Designing a helical minibinder against a Fibrisoma DUF4174 protein

This site on a DUF4174 domain-containing protein from Fibrisoma posed a mixed chemical problem. A binder had to cover tryptophans and other greasy side chains while also accommodating backbone polar groups and a helix bearing both positive and negative charges.

Target sequence: MRNTRWVLAHSWLWMAGLFLIGTNALAQSQIEKTVKAGKWQKRILVVYTPSDQSADYKQQKEILASETSGLNDRDMLIIDALENQLSIADKTYLRDDLNVKSSNFAVVLIGKDGGVKIRQTKPLPTKSLFATIDGMSMRQQEMREKKRKQ

Starting binder, with 92 residues and three helices: MEEEEREELFEEILEMARNLYGFIKFIMKDGDSSSPKIREKIVREFNDITKEVNGIIAFFEAGELSAVSLSALKKLLRKVEKLDKLLSKKFS

Computed backbone of the complex, before any changes:
């Protein structure tokens, strides 16, 4: 009885993948653009480091490399934010929106709802990362949907 | 200058609407995820956004977005942001 009645599937939804990407100014952070583009679709882990020689950064990359399947299953997108590769707009976004200090390693988890779920200055083990994600109601629905398709 | 702003606003509107469409489809598969009243509100507001976007898209495709007022685009973006915020409060 409770069929959802909604009128979608107009031609613009079919065409919604069209962008005028090449016309935009360089004023916007590429990290911010990536986070916005992934909202409702991806969970995003921003890994900030002041240096690619940081022991914390190296440890975080090793941790993530060991869990590729689990990350993919959770729709994770990893953004490496190395200080010397960041634009001014990226540095502003990290500081003002993600509350990341430029002198310290940091890792930030952004949920599909665009909210910051974890922010810390030490490497994040996948046990903690997955426990946080797997407690989310959207993740629990995803897991139910995957079981139905089996 | 102002033409570039119109293009940027409409591109943002389309990106958000596409993401909202995908997510709204996802949450509608699970009847226990929200109340019927909330689901009706979400569908009604998204359909309204769809109608407004359809009214603009012919101008966008023809490169004539200058015929759409900047204030109309800003109002539409606020509608999209309002729905996006509602979903952010109800779903995590």
């Amino acid at each position: 009885m409770r069929n959802t009645r909604w009128v979608l599937a107009h031609s613009w939804l079919w065409m919604a993948g069209l962008f005028l990407i090449g016309t935009n100014a360089l004023a916007q952070s590429q990290i911010e653009k990536t986070v916005k583009a992934g909202k409702w679709q991806k969970r995003i882990l921003v890994v900030y480091t002041p240096s690619d020689q940081s022991a914390d950064y190296k440890q975080q990359k090793e941790i993530l490399a060991s869990e590729t399947s689990g990350l993919n299953d959770r729709d994770m997108l990893i953004i490496d934010a190395l200080e010397n590769q960041l634009s001014i707009a990226d540095k502003t976004y990290l500081r003002d929106d993600l509350n990341v200090k430029s002198s310290n390693f940091a890792v930030v988890l952004i949920g599909k709802d665009g909210g910051v779920k974890i922010r810390q200055t030490k490497p994040l083990p996948t046990k903690s990362l997955f426990a946080t994600i797997d407690g989310m109601s959207m993740r629990q629905q995803e897991m139910r949907e995957k079981k139905r398709k089996q | 200058m102002e033409e570039e702003e119109r293009e940027e606003l409409f591109e943002e509107i389309l990106e958000m609407a596409r993401n909202l469409y995908g997510f709204i489809k996802f949450i509608m598969k699970d009847g226990d995820s929200s109340s019927p009243k909330i689901r009706e509100k979400i569908v009604r507001e998204f359909n309204d956004i769809t109608k407004e976007v359809n009214g603009i898209i012919a101008f966008f495709e023809a490169g004539e977005l200058s015929a759409v007022s900047l204030s109309a685009l800003k109002k539409l973006l606020r509608k999209v942001e309002k729905l996006d915020k509602l979903l952010s409060k109800k779903f995590s």

All structures and binding effects described here were computed, not measured. Each candidate was made by mutating the binder that was then the running best, and was compared with it.

Candidate 1 was F60Y, at a helix 2 position without a steady target contact. It was predicted to be tolerated, with no gain, and was not kept. Tyrosine found no lasting partner either, although the pose shifted and some packing against target W6 and H10 disappeared.

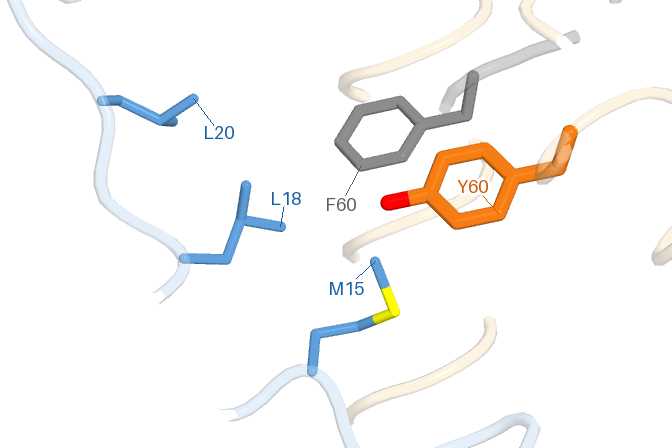
F60Y near target M15, L18 and L20, with the old side chain gray, the new one orange and target residues blue. Only one of the repeated predictions is pictured each time, with dashes for its possible hydrogen bonds; a bond that most other predictions lack is treated as absent in the text.

Candidate 2, I24Q, replaced a helix 1 isoleucine resting against target W6. It was predicted to weaken binding greatly. No reliable pose emerged, plausibly because a polar amide is a poor cover for an indole ring.

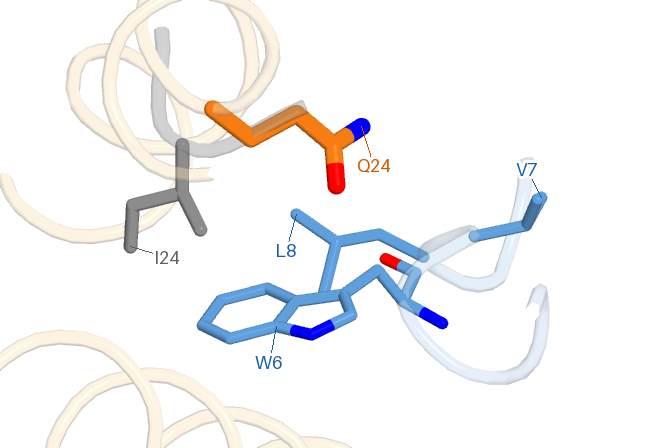
I24Q beside target W6, V7 and L8.

Candidate 3 was S33T/F46Y. Loop residue S33 only grazed target Q141, and F46 in helix 2 had no stable target contact. The pair was predicted to be severely damaging, and the binder could not be placed reliably. The contacts did not explain this, and neither mutation was tested alone.

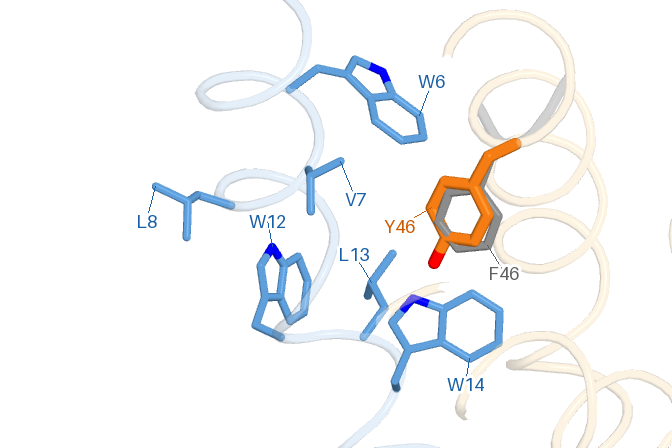
F46Y with target W6, W12 and their neighbours.

Candidate 4, R18K/Y21H, altered helix 1. R18 had hydrogen-bonded to the backbone of target A16 and lain against A16 and F19, while Y21 touched target W6 and L13. The pair was predicted to strengthen binding and became the running best. Neither new residue held a steady target contact, so the gain had no evident explanation and could not be assigned to either.

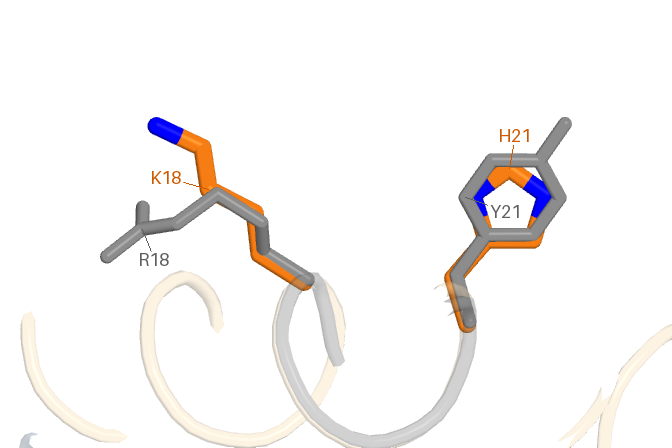
R18K/Y21H, with the old binder overlaid on the new pose and no target residue near enough to draw.

Candidate 5, N19G, removed a helix 1 side chain that hydrogen-bonded to the backbone of target A37 and K39. The prediction was much weaker binding, with no dependable pose. Glycine cannot make those side-chain bonds and also favors helices poorly, so either effect may have contributed.

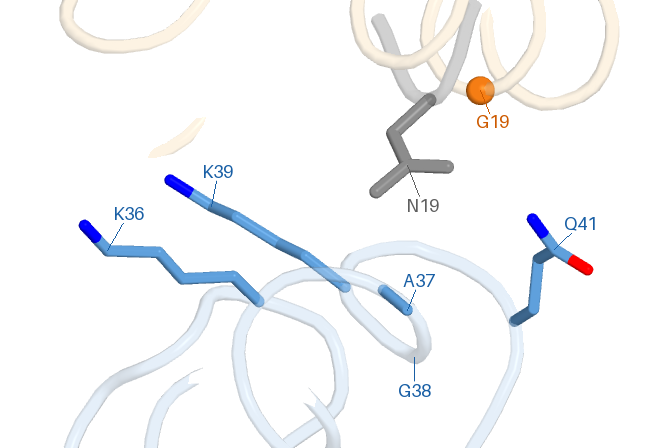
N19G beside target K36, A37, G38, K39 and Q41.

Candidate 6 was F26M. This helix 1 phenylalanine lay against target Q141 and E142, with its backbone hydrogen-bonded to Q141. Methionine was predicted to be highly damaging and left the complex poorly defined. A flexible chain probably could not replace the broad, flat ring.

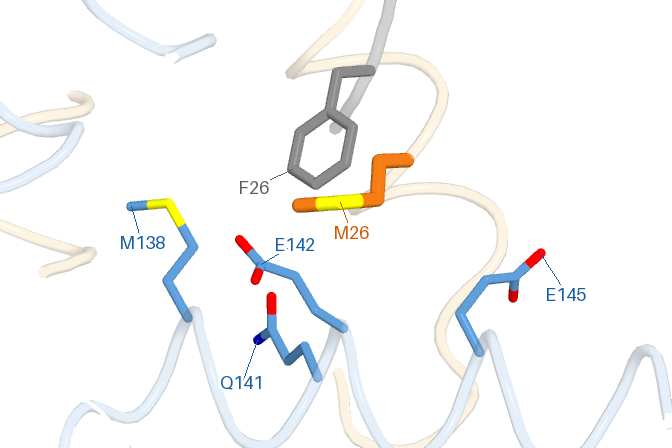
F26M with target M138, Q141, E142 and E145.

Candidate 7 was E15I/D30E. E15 in helix 1 touched target A37, while D30 in the following loop touched target Q141 and formed a salt bridge with R144. Predicted binding was about unchanged, and the pair was not kept. Those contacts all survived, which may explain the tolerance, although E30 approached the like charge of target E145.

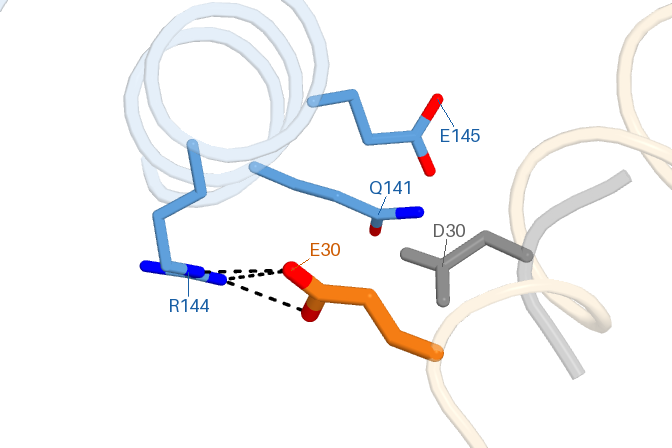
D30E near target Q141, R144 and E145.

Candidate 8, F26V, again replaced the ring lying on target Q141 and E142. It was predicted to weaken binding sharply, and no convincing pose remained. Valine is short and branched. Together with methionine, it suggested that hydrophobicity alone was insufficient here.

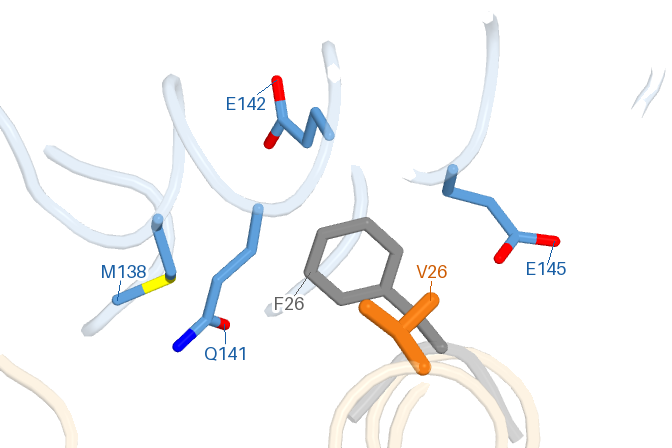
F26V with target M138, Q141, E142 and E145.

Candidate 9, D30S, removed the carboxylate paired with target R144. This was predicted to be damaging. Serine only brushed target Q141, E145 and R148, and binder F26 lost its backbone hydrogen bond. New contacts elsewhere, including a salt bridge from binder K29 to target E145, apparently did not compensate.

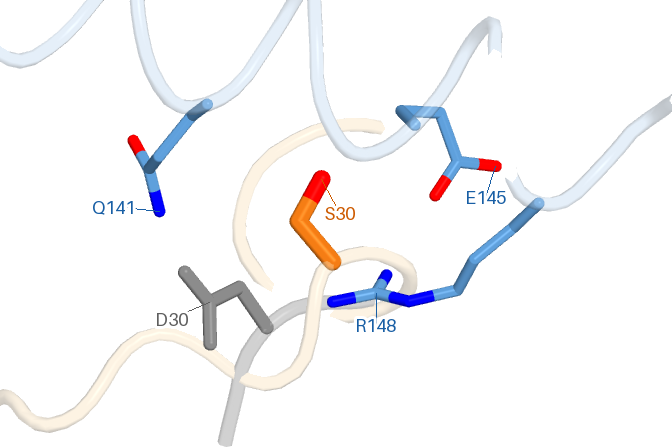
D30S near target Q141, E145 and R148, with the old binder overlaid on the new pose.

Candidate 10 was E61R/F91I. E61 in helix 2 had no persistent target partner, and F91 near the C terminus lightly touched target W40, D113 and M138. Predicted binding fell steeply, with no trustworthy pose. Either the charge reversal or the lost ring could have been responsible.

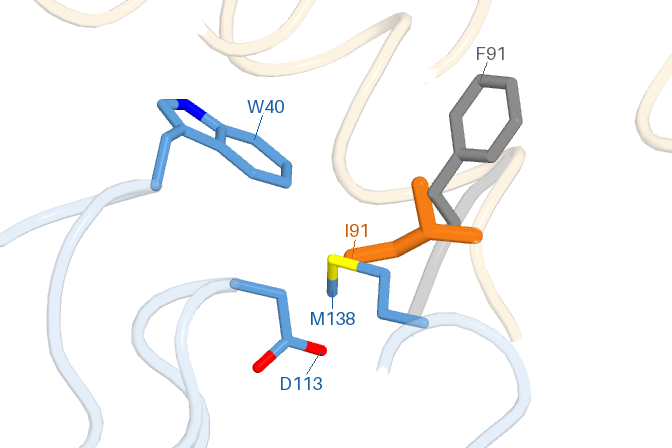
F91I near target W40, D113 and M138, with the variant overlaid on the earlier pose.

Candidate 11, S88F, replaced a helix 3 serine that hydrogen-bonded to target K39 and sat against W40. It was predicted to be very damaging. The binder found no settled position, probably because the ring crowded this spot and removed the hydroxyl.

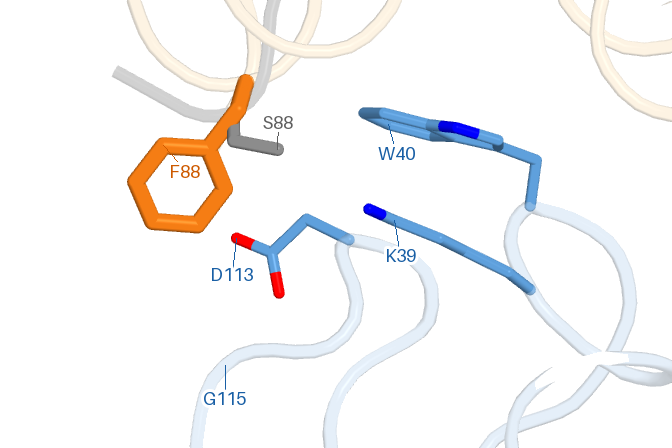
S88F beside target K39, W40, D113 and G115.

Candidate 12, E4Q/S88M, changed that same serine along with a helix 1 glutamate lacking steady target contact. It too was predicted to weaken binding greatly and gave no reliable pose. This fitted a need for a small polar residue at binder position 88, though E4Q might have contributed.

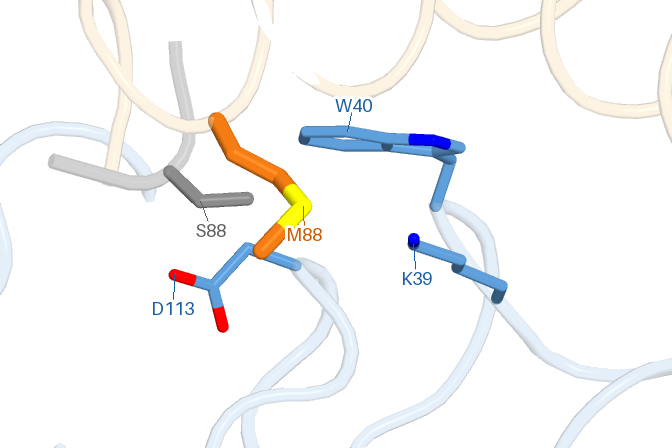
S88M beside target K39, W40 and D113.

Candidate 13 was K29R, at the end of helix 1, where lysine sat near the like charge of target K149. It was predicted to be advantageous and was carried forward. The pose shifted, binder L14 left target W12, and arginine formed a salt bridge with target E145. Exchanging repulsion for attraction was the likely benefit.

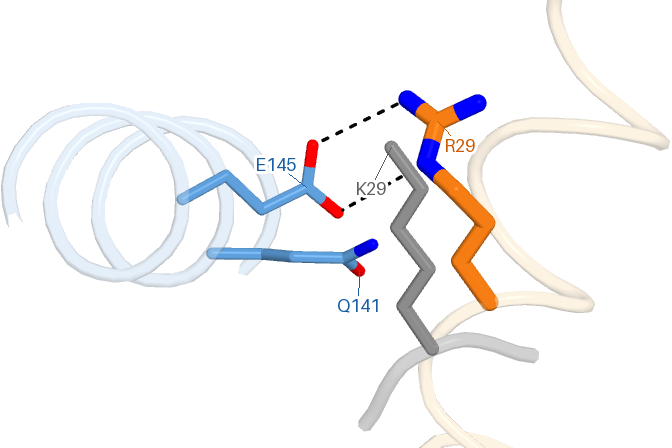
K29R with target Q141 and E145.

Candidate 14, E8R, reversed a helix 1 charge that had no stable target partner. It was predicted to be neutral and was dropped. Binder K25 gained contact with target L8, but the arginine stayed unengaged, which probably explained the small effect.

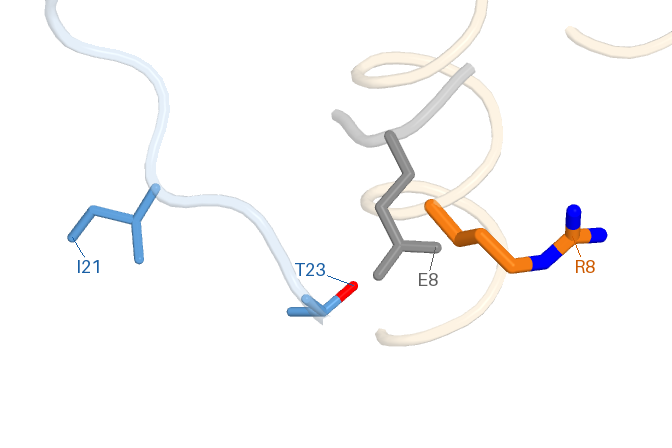
E8R near target I21 and T23.

Candidate 15, F23L, changed a helix 1 residue nestled against target W40 and M138. Predicted to strengthen binding, it became the running best. Leucine kept both partners, binder F91 settled against target M138, and binder S92 gained a backbone hydrogen bond with target S137, although binder N19 lost its packing against target Q41. The smaller side chain may have let the binder's tail approach more closely.

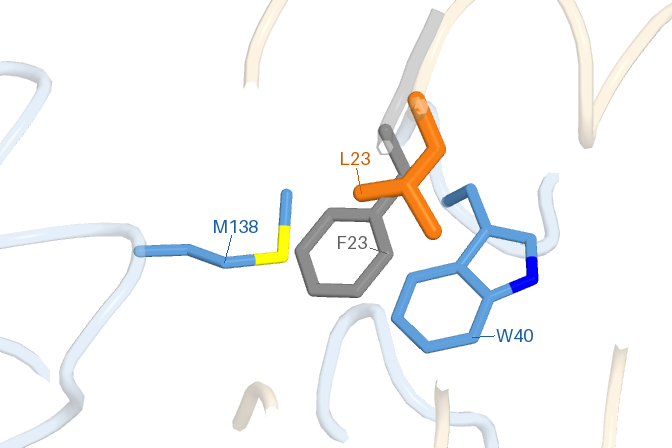
F23L with target W40 and M138.

Candidate 16 was D30E alone, replacing the aspartate that still touched target Q141 and paired with R144. This time the mutation was predicted to be severely damaging. In a shifted pose, glutamate paired with target R148 instead and lay against negatively charged E145. Binder F26 and S92 lost backbone hydrogen bonds to target Q141 and S137, respectively. The extra length seemed acceptable only while the R144 bridge survived, as in candidate 7, which had a different background and included E15I.

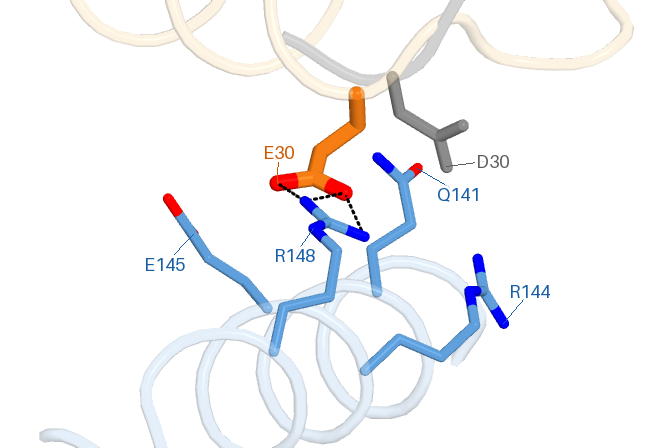
D30E among target Q141, R144, E145 and R148.

Candidate 17 was E8V/N54E. By then E8 just brushed target N24, and N54 in helix 2 only grazed target W12. The pair was predicted to be tolerated but was not adopted. V8 had no steady partner, E54 leaned on target W12, and binder K18 and V43 reached target L13 and W6, respectively. The added contacts apparently contributed little overall.

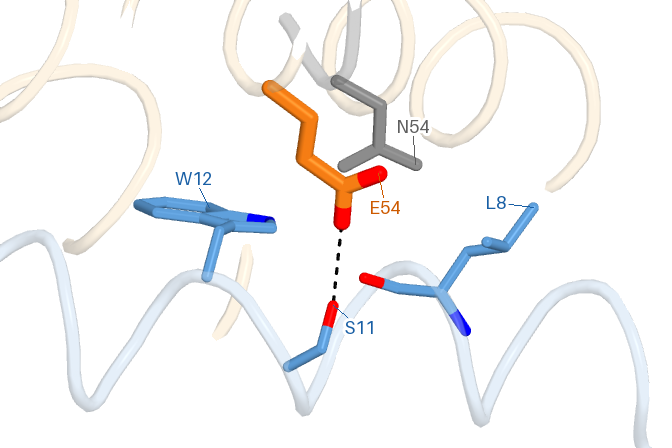
N54E near target L8, S11 and W12.

Candidate 18, F91Y, added a hydroxyl to the ring now resting on target M138. Predicted binding hardly changed, and the running best stayed. Tyrosine kept that contact, suggesting that either ring could serve, and binder V43 gained contact with target W6.

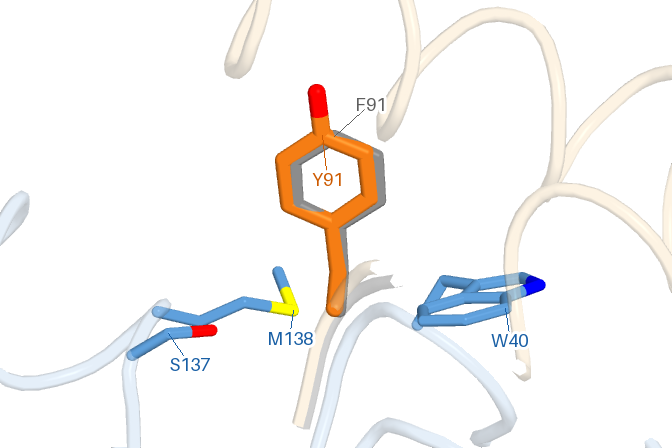
F91Y with target W40, S137 and M138.

The overall best was candidate 15, carrying R18K/Y21H/F23L/K29R. It was predicted to bind far better than the starting design, with a confidently modelled interface.

Final sequence: MEEEEREELFEEILEMAKNLHGLIKFIMRDGDSSSPKIREKIVREFNDITKEVNGIIAFFEAGELSAVSLSALKKLLRKVEKLDKLLSKKFS

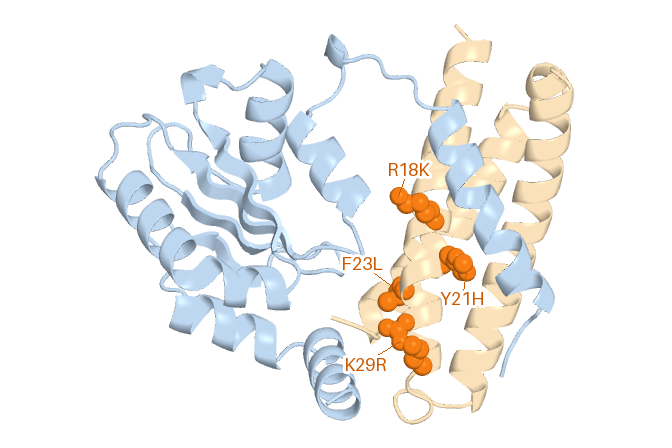
The final complex, with the target pale blue, the binder pale orange and side chains that differ from the start as orange spheres.

The predictions favored a binder with well-fitted hydrophobic side chains: leucine at 23 against target W40 and M138, isoleucine at 24 against W6, phenylalanine at 26 across M138, Q141 and E142, and either phenylalanine or tyrosine at 91 against M138. Binder V53 and I57 covered target W12, and binder D84 and L87 met target W40, but these were never varied. The binder's K18 and H21 were favored as a pair, for unclear reasons.

Among the polar positions, the predictions favored asparagine at 19 for the target backbone around A37, a small serine at 88 for target K39, arginine at 29 for target E145 and aspartate at 30 for target R144. They argued against glycine at 19, glutamine at 24, loss of the ring at 26, bulk at 88, and changes at 30 that gave up the bridge to target R144.